A nanobody against a DUF5329 domain-containing protein

The binder covers a patch of the target, a DUF5329 domain-containing protein from the Solemya elarraichensis gill symbiont, where helices, strands and loops meet. Much of this surface is polar or acidic, with tyrosine, proline and aliphatic side chains among the charges.

Target sequence: MEQVLKKAVNFSALIIVSSASAGLQPAEQEAIDHLLNFVSQTDCKINRNGSYHDGPEAVAHIQKKYDYFKDKIGSAEEFIDYSATKSAMSGKYYLVQCGQEEPGTTREWLLDELGNYRSRKN

Starting nanobody sequence: QVQLVESGGGLVQAGGSLRLSCVVSGSVPDDYVMGWYRQAPGKQRELVAAISSRGSTYYVDSVKGRFTISKDNAKKTVYLQMNSLKPEDTADYFCNLRIVGRSGDDVWGQGTQVTVSS

Predicted complex (target, then binder):
């Protein structure tokens, strides 16, 4: 009687376990989502391979790279490095220009915002 | 001077649909980003969807596949089609416009209320 019940429970439990483990911790996923929303809302100009892009265009590209590298990304810093730092094809760093300021790299821009985000969470 | 006027909010049953409109008046430079934001009671205003003057769109994960942002340049109007509405979509919805390359000069509408009942 007890053996039959254990067999039925074991079949159900095996299905549940298969969905665990690989990927980001929830806090890192929240940080990545914050950065995507931050870029989507920018009034800054983003330069990729010499061409200007607005925020939604830039996020569309970043999201494609994020999806491609998703299994390798374990942190918001790795998200920035893999998805939003430079072109794999040309090796050129992505640039951002806000207002009339000197252009900087998108990497530094996003690392700065990540720090601001994490400070507000504390 | 740019002004934004939202309309199309109301009361709807869960699973229903609404279309929000944001009419733009005044002179807008060629290069902009418009967005829909929402604010539920006691919560901060959050992005829902954005569309650039070039036609690129962005959606937050909670609305992907259910909401569609679009624009009609001839009518100077941005739309938010909201399908498969859930009680958690209940909020004041606001239209926003930002001019690309010009910092800090967003324009906001006054908002339109969406209430989704179960």
């Amino acid at each position: 009687m007890e053996q039959v019940l254990k067999k039925a429970v074991n079949f159900s439990a095996l299905i549940i376990v298969s969905s665990a483990s690989a990927g980001l911790q929830p806090a890192e996923q929240e940080a990545i989502d914050h950065l995507l929303n931050f870029v989507s809302q920018t009034d800054c100009k983003i330069n990729r391979n010499g061409s200007y892009h607005d925020g939604p265009e830039a996020v569309a590209h970043i999201q494609k790279k994020y999806d491609y590298f998703k299994d390798k990304i374990g942190s918001a810093e790795e998200f920035i490095d893999y998805s939003a730092t430079k072109s794999a094809m040309s090796g050129k760093y992505y640039l951002v220009q806000c207002g009339q300021e000197e252009p900087g790299t998108t990497r530094e821009w996003l690392l700065d915002e990540l720090g601001n985000y994490r400070s507000r969470k504390n | 001077q740019v002004q934004l006027v939202e309309s199309g909010g109301g009361l709807v049953q869960a699973g229903g649909s609404l279309r929000l409109s944001c009419v733009v008046s005044g002179s807008v430079p060629d290069d902009y980003v418009m967005g829909w934001y929402r604010q539920a009671p006691g919560k901060q205003r959050e992005l829902v969807a954005a569309i650039s003057s070039r036609g690129s769109t962005y959606y937050v994960d909670s609305v992907k596949g259910r909401f569609t942002i679009s624009k009609d340049n001839a009518k100077k109007t941005v739309y938010l089609q909201m399908n498969s509405l859930k009680p958690e979509d209940t909020a004041d919805y606001f239209c926003n416009l930002r001019i690309v390359g010009r910092s800090g000069d967003d324009v906001w509408g006054q908002g339109t209320q969406v209430t989704v009942s179960s």

All structures and effects on binding described here are computed by a model, not measured. Residues are numbered sequentially along each chain, without an antibody numbering scheme, and CDR1, CDR2 and CDR3 are the nanobody's variable loops. Each design makes one change to the parent, the best design so far, and the change is carried forward only if it improves on that parent.

Design 1. What does Ser103→Asn do in the binder's CDR3? Prediction: The design is less likely to bind, by the model. Serine only grazes target Asp43, Cys98 and Gly99, and asparagine is just as loosely placed beside Asp43, Gly99 and Glu101. The larger amide gains no steady partner, though such faint contacts do not explain the decline.

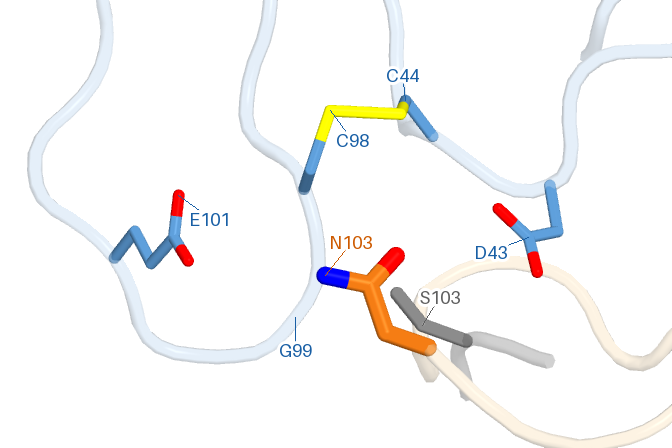
Ser103→Asn, with the old side chain in gray, the new one in orange, and target Asp43, Cys98, Gly99 and Glu101 in blue. Dashes in these pictures mark polar contacts in a single prediction; the discussion ignores those that don't recur across predictions.

Design 2. How does the binder respond to Pro29→Ser in CDR1? Prediction: Binding becomes far less likely. The proline has no steady contact with the target, yet with serine the model cannot place the binder reliably. Proline restricts the backbone, so it may help shape the loop that presents binder Asp31 to target Tyr52.

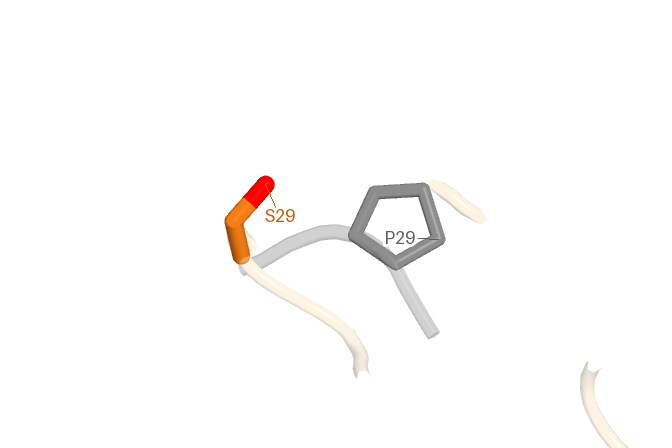
Pro29→Ser, with no target residue near enough to be drawn.

Design 3. What follows from Arg98→Ser in CDR3? Prediction: The model finds this design far less likely to bind. The parent's arginine lies against target Gln41 and hydrogen-bonds to its backbone. Serine is probably too short to reach that partner, and the variant has no dependable position on the target.

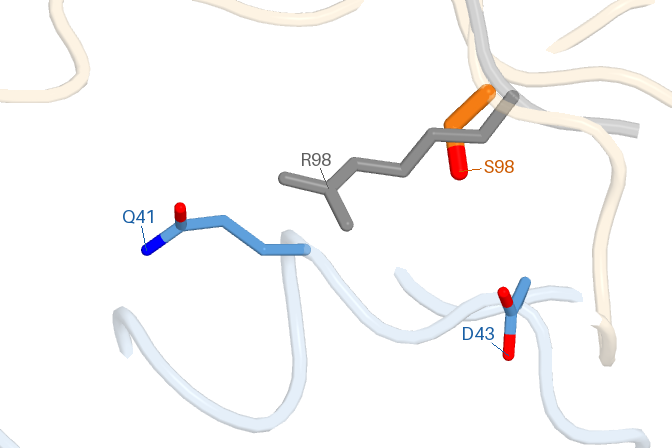
Arg98→Ser, overlaid on the parent's pose, with target Gln41 and Asp43.

Design 4. How does Val33→Trp in CDR1 fare? Prediction: It is far less likely to bind than the parent. Valine rests on target Pro56, a compact nonpolar side chain against a nonpolar ring. With tryptophan, the modelled complex becomes uncertain, plausibly because the bulky indole does not fit in the space that valine occupies.

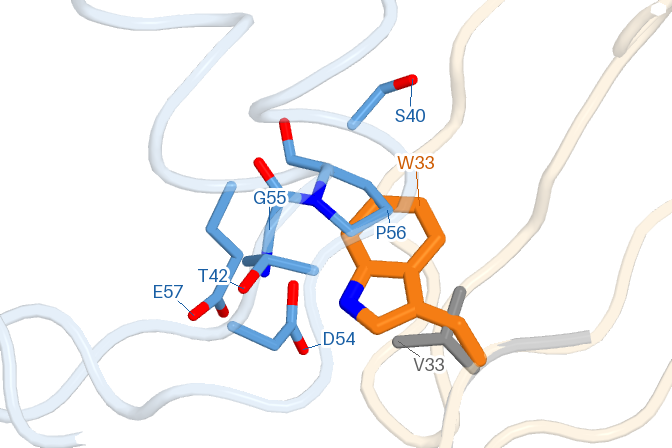
Val33→Trp on the parent's pose, near target Ser40, Asp54, Pro56 and Glu57.

Design 5. What is the effect of Gly101→Arg in CDR3? Prediction: The modelled chance of binding falls steeply. The glycine forms a backbone-to-backbone hydrogen bond with target Asp43, whereas the arginine variant finds no convincing placement. A positive charge might seem suited to an aspartate, but this close approach of the main chains may depend on glycine's small size or flexibility.

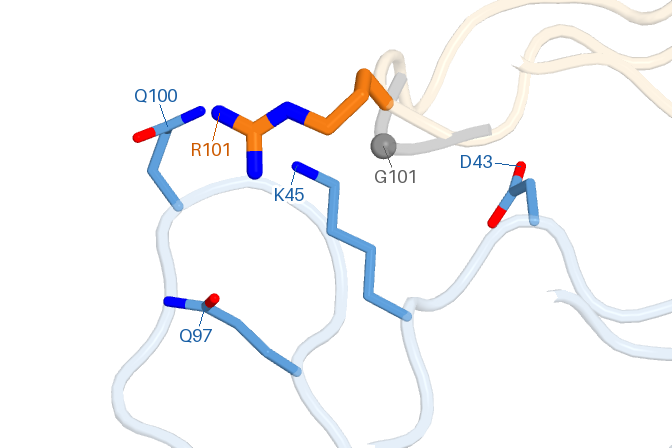
Gly101→Arg on the parent's pose, with target Asp43, Lys45, Gln97 and Gln100.

Design 6. What happens with Val33→Ala in CDR1? Prediction: By the model, binding is far less likely. Alanine lacks the branches that valine can set against target Pro56, and the binder's position is left in doubt. Taken with the tryptophan result, this suggests a site that needs filling but has little room to spare.

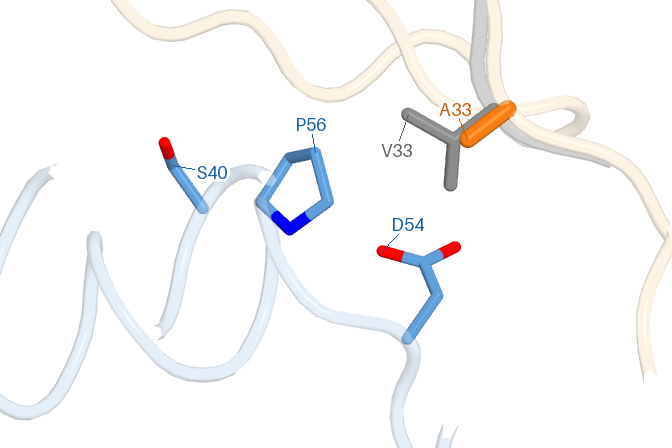
Val33→Ala on the parent's pose, beside target Ser40, Asp54 and Pro56.

Design 7. What comes of Arg54→Lys in CDR2? Prediction: The design is much less likely to bind. Arginine forms a salt bridge with target Glu57, hydrogen-bonds to the backbone of Tyr52 and lies against both residues. Lysine keeps the charge but yields no reliable complex. The likely difference is arginine's longer reach and flat guanidinium group, which can donate hydrogen bonds in several directions at once.

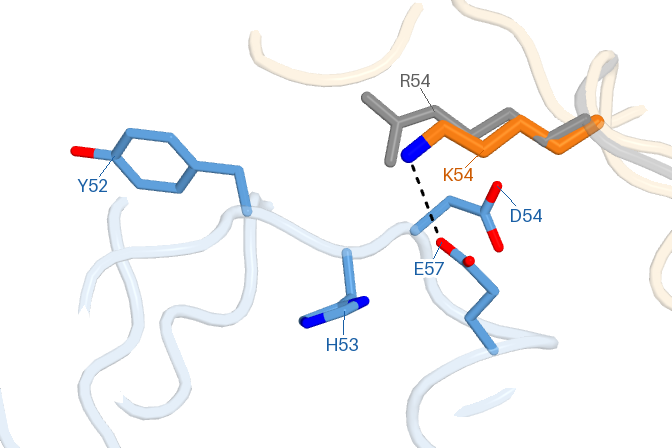
Arg54→Lys, with target Tyr52, His53, Asp54 and Glu57.

Design 8. How does Ile99→Val in CDR3 compare with the parent? Prediction: It is far more likely to bind, by the model, and becomes the new parent. Both residues merely brush target Asp43, so direct contacts do not explain the gain. Valine keeps the branched shape with one carbon fewer, which might let the loop settle differently.

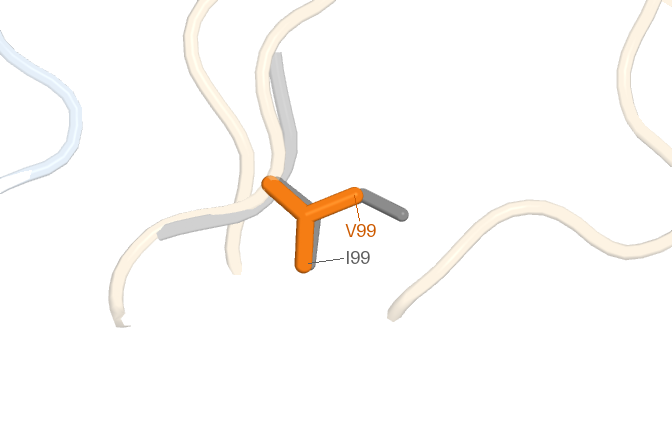
Ile99→Val, with no target residue close enough to appear.

Design 9. What does Arg98→Asn do in CDR3? Prediction: Binding is far less likely than for the parent, which now carries Val99. Arginine still touches target Gln41 and bonds to its backbone, while the asparagine variant cannot be placed with confidence. Asparagine and serine can both donate hydrogen bonds, so what they lack is probably arginine's length, its charge, or both.

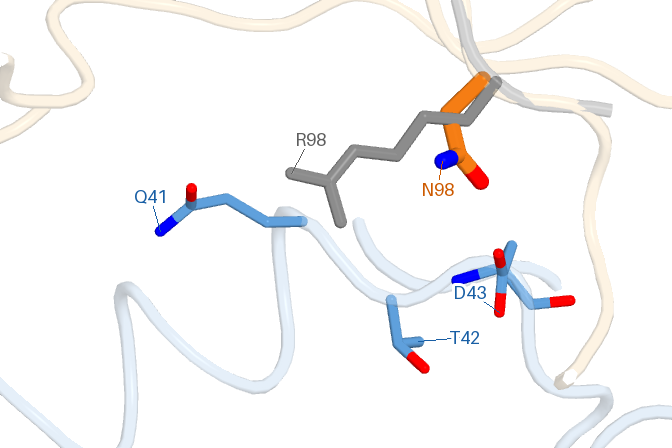
Arg98→Asn on the parent's pose, with target Gln41, Thr42 and Asp43.

Design 10. How does Ser103→Asn fare in a CDR3 that contains Val99? Prediction: The model makes binding far less likely. In this parent, serine hydrogen-bonds to the backbone of target Gly99, whereas asparagine only skims Cys98, Gly99 and Glu101. The change is unfavorable in both backgrounds, and it may cost more here because there is now a bond to lose.

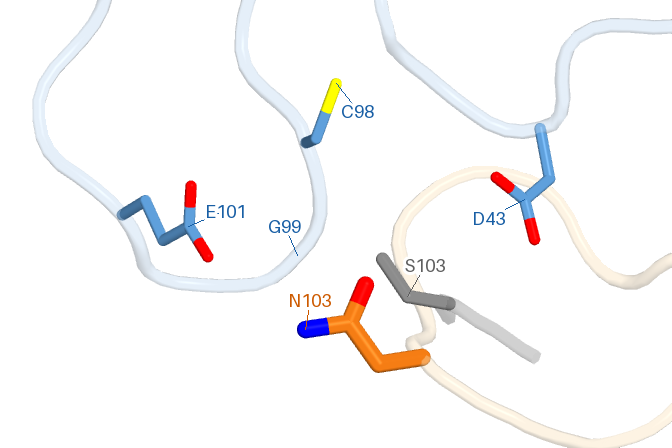
Ser103→Asn beside target Asp43, Cys98, Gly99 and Glu101.

Design 11. What is the result of Arg102→Tyr in CDR3? Prediction: This design is much less likely to bind. The arginine makes only glancing contact with target Asp43, yet a neutral aromatic ring in its place leaves the binding arrangement unresolved. One possibility is that the positive charge attracts this acidic region without needing a fixed salt bridge.

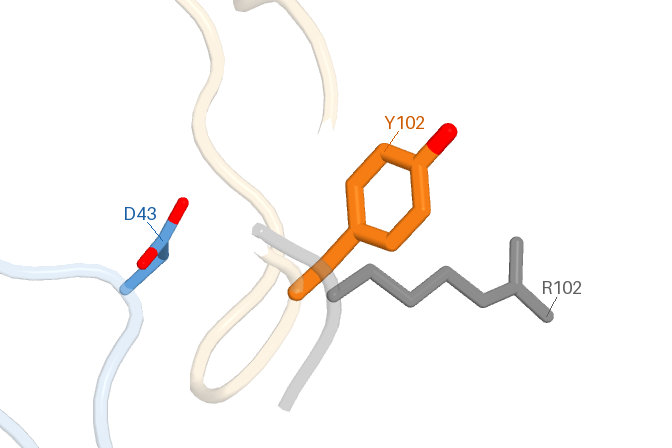
Arg102→Tyr on the parent's pose, with target Asp43.

Design 12. What does Arg102→His do at the same position? Prediction: The computed likelihood of binding drops sharply. Histidine, like arginine, scarcely meets target Asp43, and elsewhere the binder's framework Leu47 loses its contact with target Asn37. Histidine is mostly uncharged at neutral pH, so the result is consistent with a role for charge.

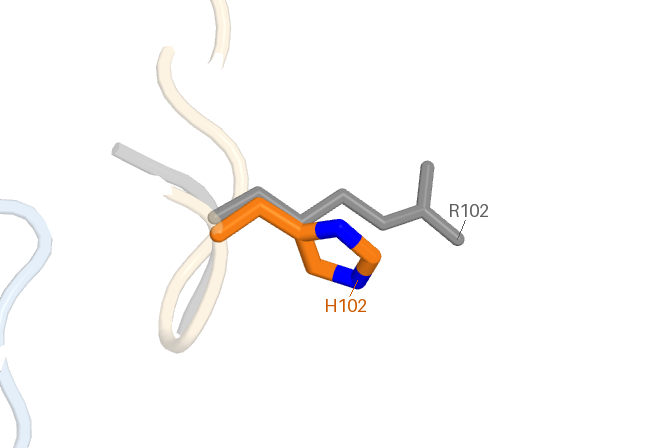
Arg102→His, with no target residue within drawing distance.

Design 13. How does Arg102→Asn turn out? Prediction: It is far less likely to bind, by the model. The faint contact with target Asp43 persists, so local contacts do not account for the loss. Tyrosine, histidine and asparagine differ in size and shape but all give up a full positive charge, which points to longer-range attraction without proving it.

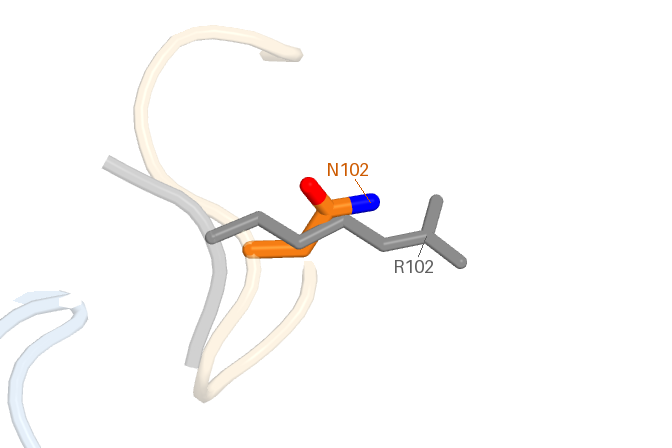
Arg102→Asn, with no target residue near enough to show.

Design 14. What follows from Tyr58→Asp in CDR2? Prediction: Binding becomes much less likely. Tyrosine sits against target Leu36, Asn37, Ser40 and Val59, all in helices, and hydrogen-bonds to Asn37. With aspartate, the binder takes a different pose, in which the new residue just grazes target Met89. A short, charged side chain is presumably a poor substitute for a broad ring on this partly nonpolar patch.

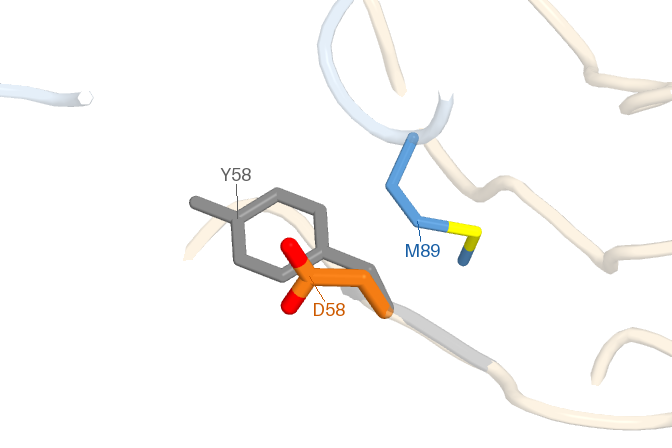
Tyr58→Asp, with the parent overlaid on the variant's pose, near target Met89.

Design 15. What happens with Arg54→Leu in CDR2? Prediction: The model judges the design far less likely to bind. Leucine's side chain can supply neither the salt bridge to target Glu57 nor the hydrogen bond to the Tyr52 backbone, and no trustworthy complex emerges. Together with the lysine result, this suggests that neither nonpolar bulk nor charge alone is enough here.

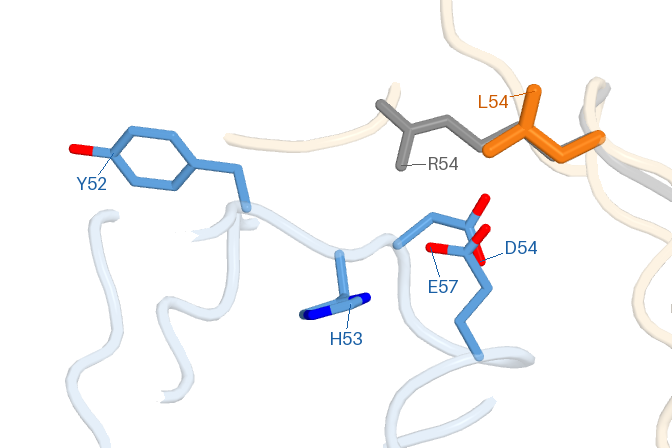
Arg54→Leu on the parent's pose, with target Tyr52, His53, Asp54 and Glu57.

Design 16. What is the effect of Ala50→Thr in CDR2? Prediction: The design is more likely to bind, by the model, and takes over as the parent. Alanine hardly reaches target Ser40 and Pro56, while threonine fits against Ser40 and Gln41 and hydrogen-bonds to the Ser40 backbone. Its hydroxyl and methyl groups appear to fill a small polar gap. Elsewhere, binder Asp31 and Arg54 regain close contact with target Tyr52, Asp31 with a hydrogen bond, which may also contribute.

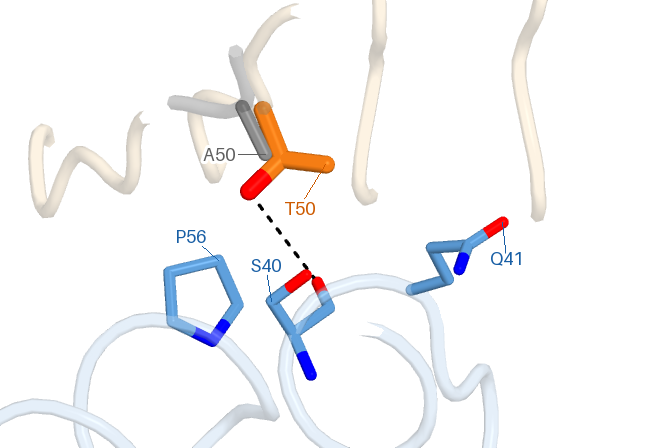
Ala50→Thr, with target Ser40, Gln41 and Pro56.

Design 17. How does Tyr58→Phe in CDR2 compare with the parent? Prediction: It is about as likely to bind, so the parent keeps its tyrosine. Phenylalanine retains the contacts with target Leu36, Asn37, Ser40 and Val59 but has no hydroxyl to bond with Asn37. The ring therefore seems to do most of the work.

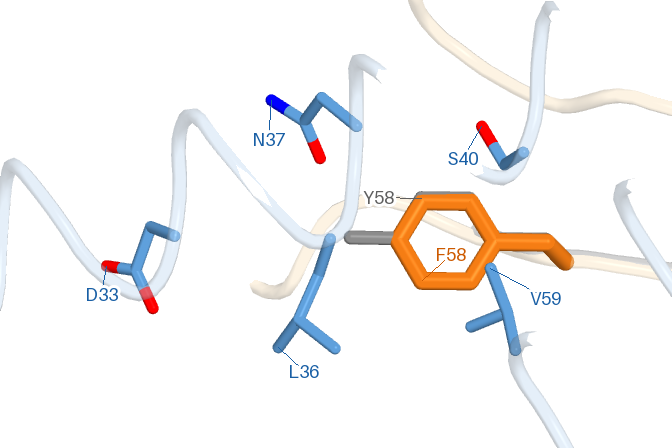
Tyr58→Phe among target Asp33, Leu36, Asn37, Ser40 and Val59.

Design 18. What does Tyr58→Lys do at that position? Prediction: By the model, binding is far less likely. The parent's ring covers the patch around target Leu36 and Val59, and with lysine the binder has no well-defined placement. Both charged replacements fare badly while phenylalanine is tolerated, which suggests a preference for a flat, uncharged side chain.

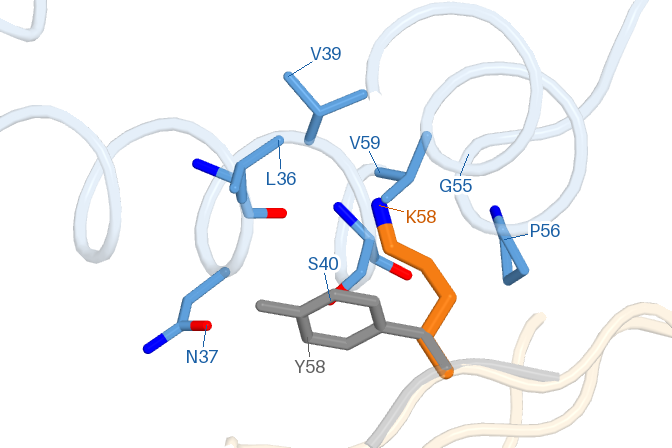
Tyr58→Lys on the parent's pose, near target Leu36, Asn37, Ser40 and Val59.

The best design overall is design 16, which carries Ile99→Val and Ala50→Thr. The model finds it far more likely to bind than the starting nanobody and is confident of its interface.

Final nanobody sequence: QVQLVESGGGLVQAGGSLRLSCVVSGSVPDDYVMGWYRQAPGKQRELVATISSRGSTYYVDSVKGRFTISKDNAKKTVYLQMNSLKPEDTADYFCNLRVVGRSGDDVWGQGTQVTVSS

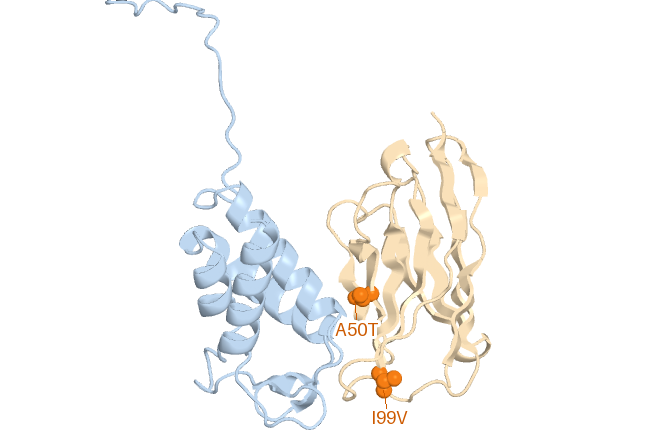
The whole final complex, with the target in pale blue, the binder in pale orange, and the side chains from Ala50→Thr and Ile99→Val as orange spheres.

What does this target want from a binder? In CDR2, the predictions favor an aromatic ring at position 58, either tyrosine or phenylalanine, against the target's helices. They favor arginine at 54 to link target Glu57 with the Tyr52 backbone, and threonine over alanine at 50 to reach the backbone of target Ser40. In CDR1, they favor a medium-sized nonpolar residue, valine, at 33 against target Pro56, along with proline at 29.

In CDR3, the predictions favor arginine at 98 for the backbone of target Gln41, and glycine at 101 for main-chain pairing with target Asp43. Valine at 99, arginine at 102 and serine at 103 are also preferred to the alternatives tried, although their direct contacts are faint or vary between parents. Binder Asp31, Tyr37, Leu47, Ser52, Ser56 and Val100 complete the modelled interface, but no design tests them.

The changes to avoid, by the model, are replacing the arginines at 54, 98 and 102, making position 33 much larger or smaller, and putting a charge at 58. Loop residues that hardly meet the target also deserve care, since changes there can move predicted binding a long way in either direction.